Interviewer: The starting design is a 79-residue minibinder against the small subunit of nitrite reductase (NADH) from Mycobacteriaceae.

Target: MTLLNDVKTWTTACRYDFLIPNRGVGVLLPDGAQAALFRLDDGTVHAVGNIDPFSGAAVMSRGIVGDRGGRATVQSPIKKQAFALDDGTCLDDPDHSLPVYETRITPDGEVQLAS

Starting binder: NILKDQAKYALKKFKEAKKEAEKMKDDDKEFIKNLKKLIEDFIKDAKRFLERPDEEDFPSREMQIQFFFQFLNFLANLQ

Computed backbone of the complex, before any changes:
């Protein structure tokens, strides 16, 4: 049963136009994982894990978008650690990271996440 | 409606948690400030859920309820 390991599942989160720049939304993925989805000022979208590893709360979608050294970040709304949106690395503690989910915008304007 | 009952329960618990957070003696004043703000945001979301028209399709109602209860679990583990 090797073919099932190669299957990528795309989940529709919302319409692109529903996203407000620099505000996150939570997305529940089919495997039960929770993502935090962000639209940035440049129009790109990014998805990371919604669980803040420092507090254990699933609140990263309520985090504060920022920039550190040219990298877009999201800062935990409760513990304040910042994570790079491109690779999930915690910039304040290299031992922690968020999972990153591939995103796409379909021709008909849906934002989708791979898991 | 089960989802509305769950949201009403969550809203009640968020309001109770806000009162408890206001009493917290605080070695980490920034954490308490952030916690109170976050609880307020969940209160607003729960109220909006209860007022929202049934035909709205995003965010999913089931998804919102799961986020409410995960945050309640977080609050319960603080105690």
């Amino acid at each position: 049963m090797t073919l099932l390991n190669d299957v990528k599942t795309w989940t529709t989160a919302c319409r692109y136009d529903f996203l407000i720049p620099n505000r996150g939304v939570g997305v529940l993925l089919p495997d039960g994982a929770q993502a935090a989805l962000f639209r940035l000022d440049d129009g790109t979208v990014h998805a990371v894990g919604n669980i803040d590893p420092f507090s254990g709360a699933a609140v990263m979608s309520r985090g504060i978008v920022g920039d550190r050294g040219g990298r877009a970040t999201v800062q935990s709304p409760i513990k304040k650690q910042a994570f790079a949106l491109d690779d999930g690395t915690c910039l304040d503690d290299p031992d922690h990271s968020l999972p990153v989910y591939e995103t796409r915008i379909t021709p008909d304007g849906e934002v989708q996440l791979a898991s | 409606n089960i989802l509305k009952d769950q949201a009403k329960y969550a809203l009640k618990k968020f309001k109770e948690a806000k009162k408890e957070a206001e009493k917290m003696k605080d070695d980490d004043k920034e954490f308490i400030k952030n916690l109170k703000k976050l609880i307020e945001d969940f209160i607003k979301d729960a109220k909006r859920f209860l007022e929202r028209p049934d035909e709205e399709d995003f965010p999913s109602r089931e998804m919102q309820i799961q986020f409410f209860f995960q945050f309640l679990n977080f609050l319960a583990n603080l105690q």

How does it sit?

Designer: Every structure and outcome here is computed, with no binding measured. The binder's helix 2 lies against the target's loops: Phe31, Asn34, Leu35 and Leu38 gather around target Ile78, Phe42 meets target Val59 and Arg62, and Asp45 forms a salt bridge with that arginine. Binder Phe58 reaches from a loop to a largely hydrophobic patch of target Ala13, Cys14, Phe18 and Val25. On helix 3, Met63, Phe67 and Gln70 face the target's strands, while Phe71 and Phe74 meet its loops.

Interviewer: Each round starts from the parent, the best design so far. What does F31M do?

Designer: The predicted effect is neutral, so the parent stays. On helix 2, the ring rests against target Ile78 and Lys79, whereas methionine only grazes Ile78, and binder Leu35 loses its contact there. This edge of the site seems to tolerate a looser fit.

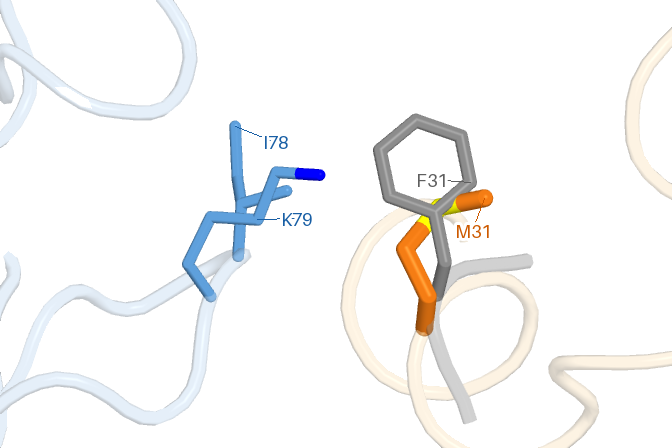
F31M beside target Ile78 and Lys79, with the old side chain gray, the new one orange and target residues blue. Here and below, any dashes link polar atoms that lie close in one sampled model; the description keeps to bonds found in a majority of the models.

Interviewer: And L35E, one turn along?

Designer: Its predicted effect is strongly negative. Leucine lies against target Ile78, and with glutamate the complex has no reliable placement. A charge probably sits poorly against that hydrocarbon side chain.

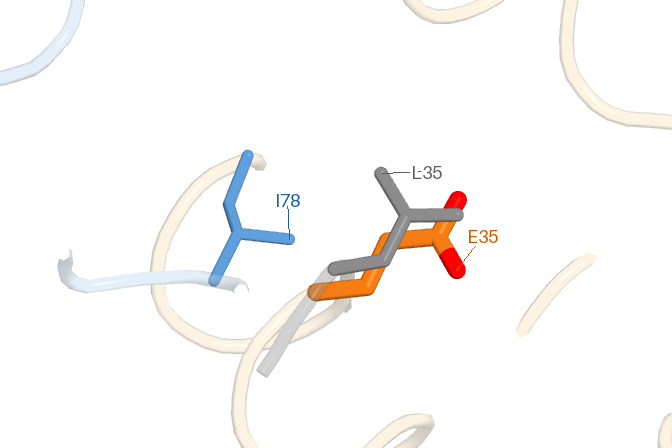
L35E with target Ile78.

Interviewer: What about N34R, on the same helix?

Designer: The predicted effect is negative. Asparagine touches target Ile78, and the longer arginine reaches Pro77 as well. The contacts don't explain the decline, but they show that touching more of the target need not help.

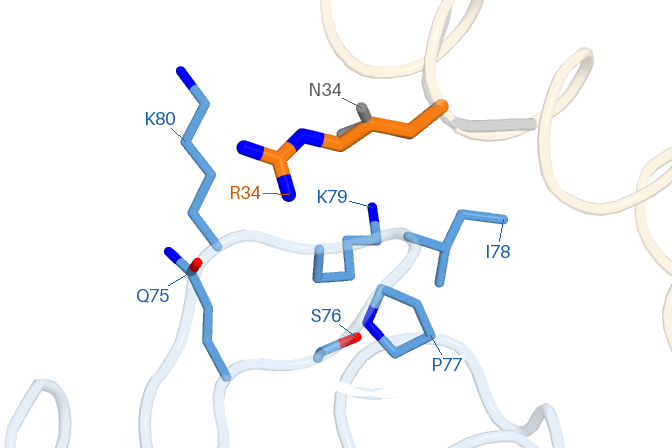
N34R beside the target stretch from Gln75 to Lys80.

Interviewer: How do D57E and Q70L fare together?

Designer: The pair has a large negative predicted effect and leaves the binding arrangement uncertain. In the parent, loop residue Asp57 has no lasting target contact, while Gln70 hydrogen-bonds to target Gln34. Leucine's side chain cannot make that bond, but either substitution could be responsible.

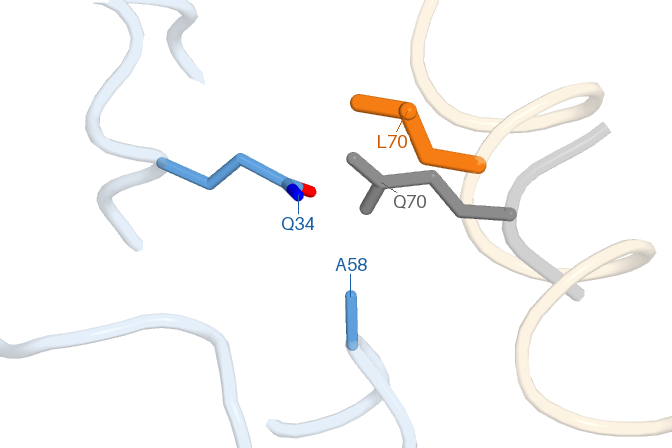
Q70L with target Gln34 and Ala58.

Interviewer: Suppose Gln70 alone changes, with Q70S?

Designer: Here the predicted effect is positive, and this becomes the parent. Serine gives up the hydrogen bond and only brushes target Gln34 and Ala58, while binder Phe67 gains contact with target Val27. The glutamine's bond is therefore dispensable. A smaller polar side chain may let helix 3 settle more comfortably.

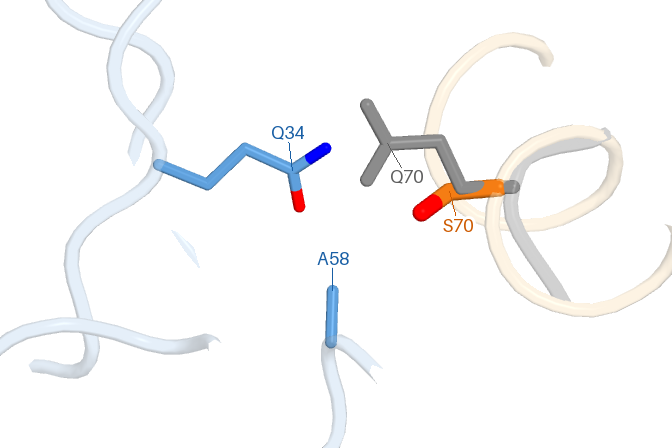
Q70S with target Gln34 and Ala58.

Interviewer: With Ser70 in place, what comes of F74M?

Designer: A sharply negative predicted effect. Methionine meets the same target residues as the ring, Ser55, Ala57 and Ile78, and binder Ser70 gains a hydrogen bond to the backbone of target Ala58. However, binder Phe67 loses target Val27, and Phe71 loses target Val59. I infer that the broad, rigid ring seats helix 3 better than a flexible chain does.

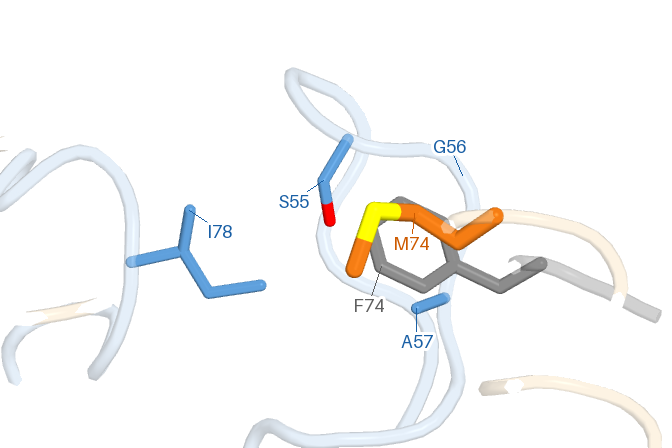
F74M among target Ser55, Gly56, Ala57 and Ile78.

Interviewer: What happens with F42Q and F67D?

Designer: Their joint predicted effect is strongly negative. Binder Phe42 had covered target Val59 and Arg62, and Phe67 had covered target Gly26, Val27 and Gln34. Both replacements turn to Arg62, glutamine with a hydrogen bond and aspartate with a salt bridge. Binder Phe31 also loses target Lys79, and Leu38 loses target Val59. The new polar bonds apparently cannot repay the lost nonpolar contact, though neither substitution is isolated.

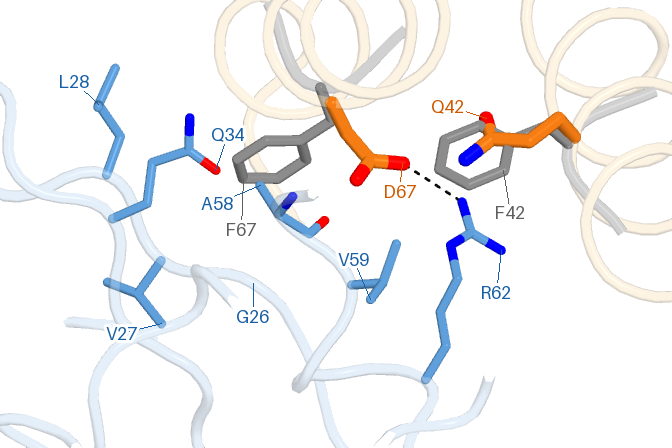
F67D and F42Q with target residues including Gly26, Val27, Gln34, Val59 and Arg62.

Interviewer: And N34D combined with F74L?

Designer: The predicted effect is again large and negative, with no dependable docking. Both original residues touch target Ile78, and Phe74 also meets target Ser55 and Ala57. Losing the ring fits the methionine result, but the new charge near Ile78 could contribute too.

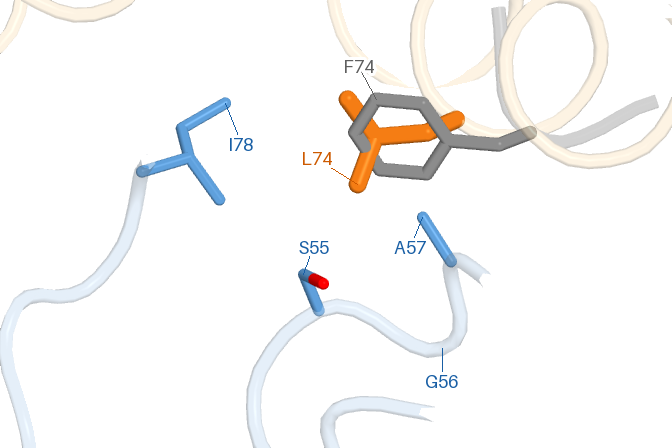
F74L with target Ser55, Gly56, Ala57 and Ile78.

Interviewer: Where do F42L and F58K lead?

Designer: To a heavily negative predicted effect, and the binder finds no trustworthy position. Leucine offers less surface for target Val59 and Arg62, while lysine brings a charge to the patch around target Phe18 and Val25. Both are plausible costs, and this round cannot separate them.

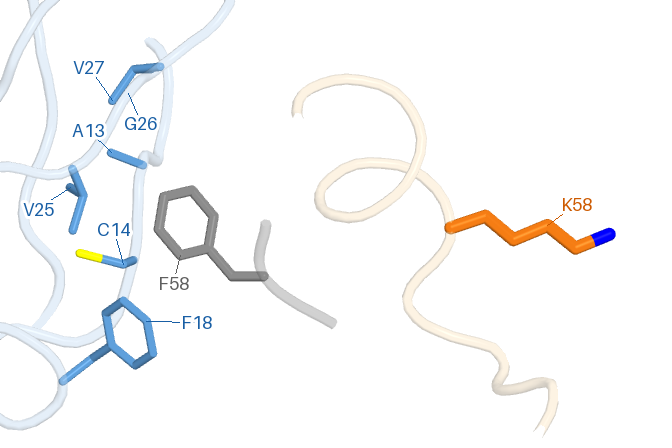
F58K laid onto the parent's pose, with target Ala13, Cys14, Phe18 and Val25 to Val27.

Interviewer: What is the result of N34Q with D45K?

Designer: Strongly negative in its predicted effect, with the complex left uncertain. Glutamine lengthens the side chain beside target Ile78, and lysine replaces the binder's salt bridge partner for target Arg62 with a like charge. Repulsion is a natural suspect, although the glutamine may share the blame.

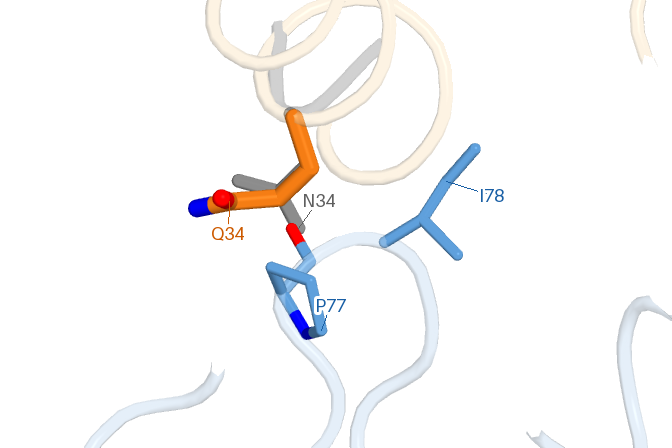
N34Q laid onto the parent's pose, beside target Pro77 and Ile78.

Interviewer: How about D57T and M63L?

Designer: Together they have a large negative predicted effect. Like aspartate, threonine makes no persistent target contact. Leucine keeps methionine's contacts with target Val27 and Leu28 and adds Gln34, and binder Ser70 bonds to the backbone of target Ala58. Yet binder Leu35, Leu38 and Phe67 lose target Ile78, Val59 and Val27, respectively. The spread of losses suggests a shifted fit, which I cannot assign to either substitution.

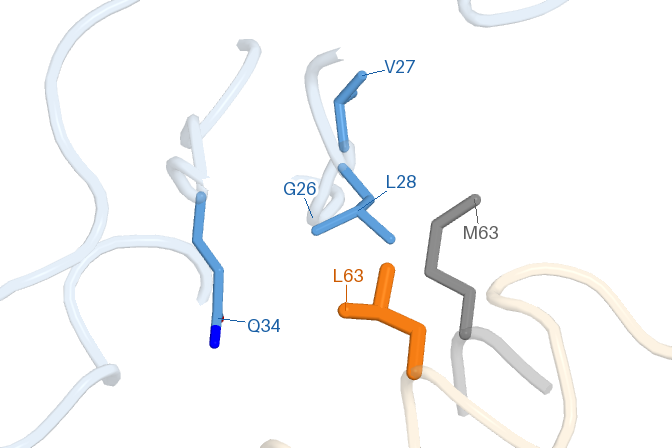
M63L with target Gly26, Val27, Leu28 and Gln34.

Interviewer: What do K25D and F67M do?

Designer: The predicted effect is positive, and both carry forward. Binder position 25, in a loop, has no regular target contact before or after. Methionine trades the ring's contacts with target Gly26, Val27 and Gln34 for light touches on Gln34, Asn50, Ala58, Ser61 and Arg62.

Nearby, binder Phe58 gains target Val27, Glu62 gains target Leu28, and Met63 gains target Gly26. In exchange, binder Phe31 loses target Lys79, and Leu38 and Phe71 lose target Val59. Removing the ring may let its neighbours approach the strands, but the charge reversal could matter too.

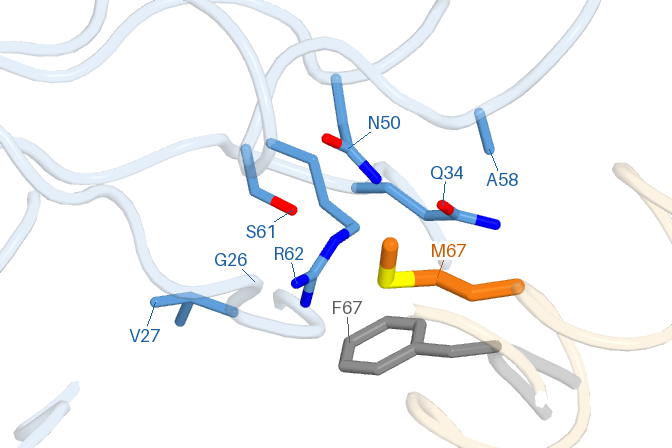
F67M among target Gly26, Val27, Gln34, Asn50, Ala58, Ser61 and Arg62.

Interviewer: On that parent, what does F58V do?

Designer: Its predicted effect is strongly negative. The binder's ring spans target Ala13, Cys14, Phe18, Val25 and Val27, while valine keeps only Cys14 and Phe18. Being hydrophobic seems insufficient here, since the patch also calls for reach and breadth.

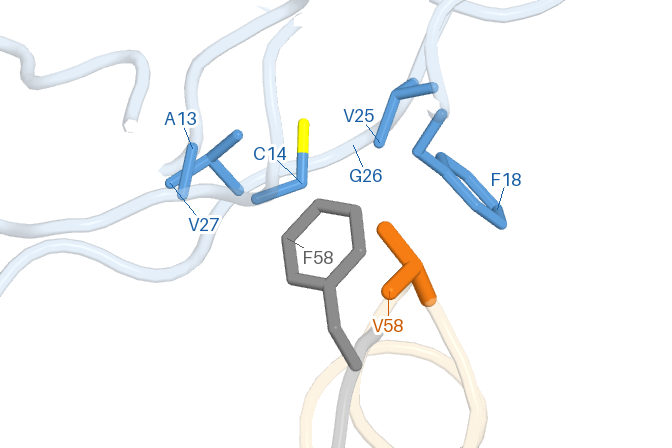
F58V with target Ala13, Cys14, Phe18 and Val25 to Val27.

Interviewer: And M63L by itself?

Designer: The predicted effect is positive, making this the new parent. Leucine meets the same target residues as methionine now does, Gly26, Val27, Leu28 and Gln34, and binder Met67 settles against target Ala58. A branched, less flexible side chain may suit this strand surface. The earlier decline could then reflect D57T or the different surroundings, which still included Phe67.

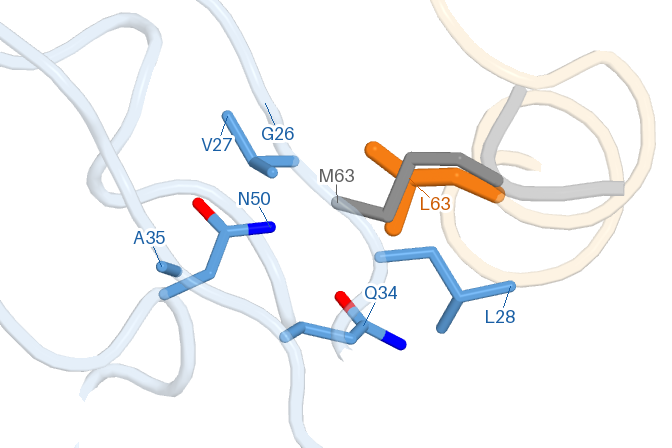
M63L with target Gly26 to Leu28, Gln34, Ala35 and Asn50.

Interviewer: What about N73K, on helix 3?

Designer: The predicted effect is essentially nil, and the parent is retained. Neither asparagine nor lysine consistently touches the target, which probably explains why the added charge is tolerated.

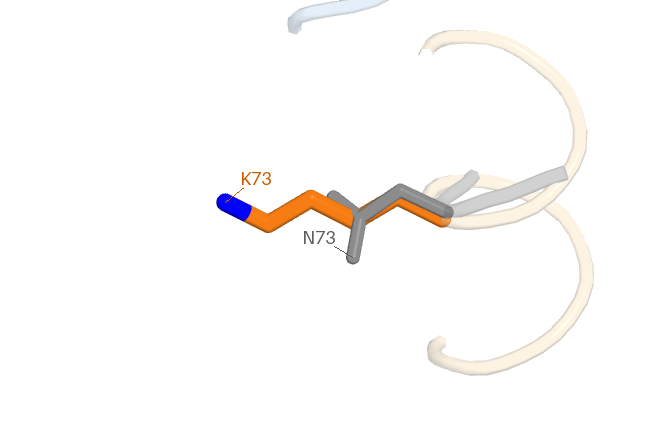
N73K, with no target residue close enough to be drawn.

Interviewer: And D57V, in the binder's loop?

Designer: That has a negative predicted effect. Neither side chain holds a target contact, and binder Pro59 gains one with target Gly26, so the contacts don't account for it. Aspartate may help shape the loop that presents Phe58. Glutamate and threonine here also accompany declines, though each comes with another substitution.

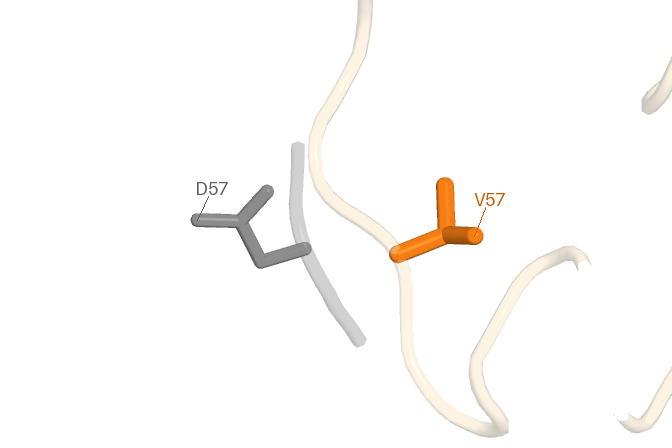
D57V with the old binder laid onto the new pose and no target residue close enough to be drawn.

Interviewer: Which design comes out best overall?

Designer: The one carrying K25D, M63L, F67M and Q70S. Its interface is confidently modelled, and the combined predicted effect relative to the start is strongly positive.

Final binder: NILKDQAKYALKKFKEAKKEAEKMDDDDKEFIKNLKKLIEDFIKDAKRFLERPDEEDFPSRELQIQMFFSFLNFLANLQ

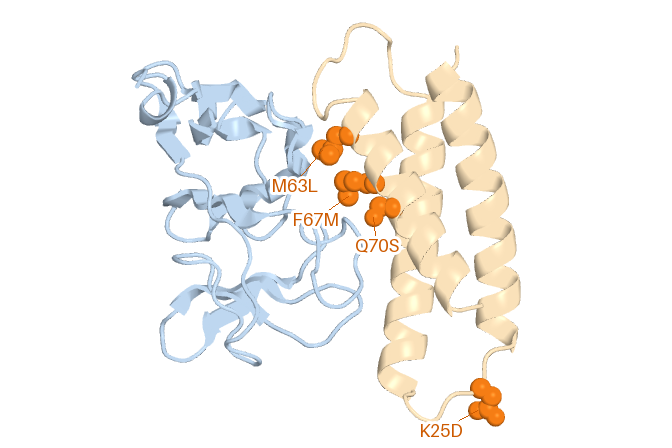
The whole final complex, with the target pale blue, the binder pale orange and side chains that differ from the start as orange spheres.

Interviewer: What does this target want from a binder?

Designer: The predictions favor large aromatic side chains at binder positions 58 and 74, the first across the patch around target Phe18, the second against target Ser55, Ala57 and Ile78. Between them, they favor leucine at 63 on the strands and a small serine at 70, which in the final model bonds to the backbone of target Ala58. Binder Gln66 supplies a hydrogen bond to target Gln34. Methionine at 67 fits too, though its benefit is seen only alongside Asp25.

On helix 2, they favor nonpolar Leu35 beside target Ile78, with Asn34 retained and either phenylalanine or methionine at 31. The best design surrounds target Arg62 with Leu38, Phe42 and salt bridges from Asp41 and Asp45, although none of those is changed on its own.

They disfavor charge at 35, arginine at 34, shrinking the ring at 58 or replacing the one at 74, and trading nonpolar cover for polar bonds to target Arg62. They also favor keeping binder Asp57, even though it has no steady hold on the target.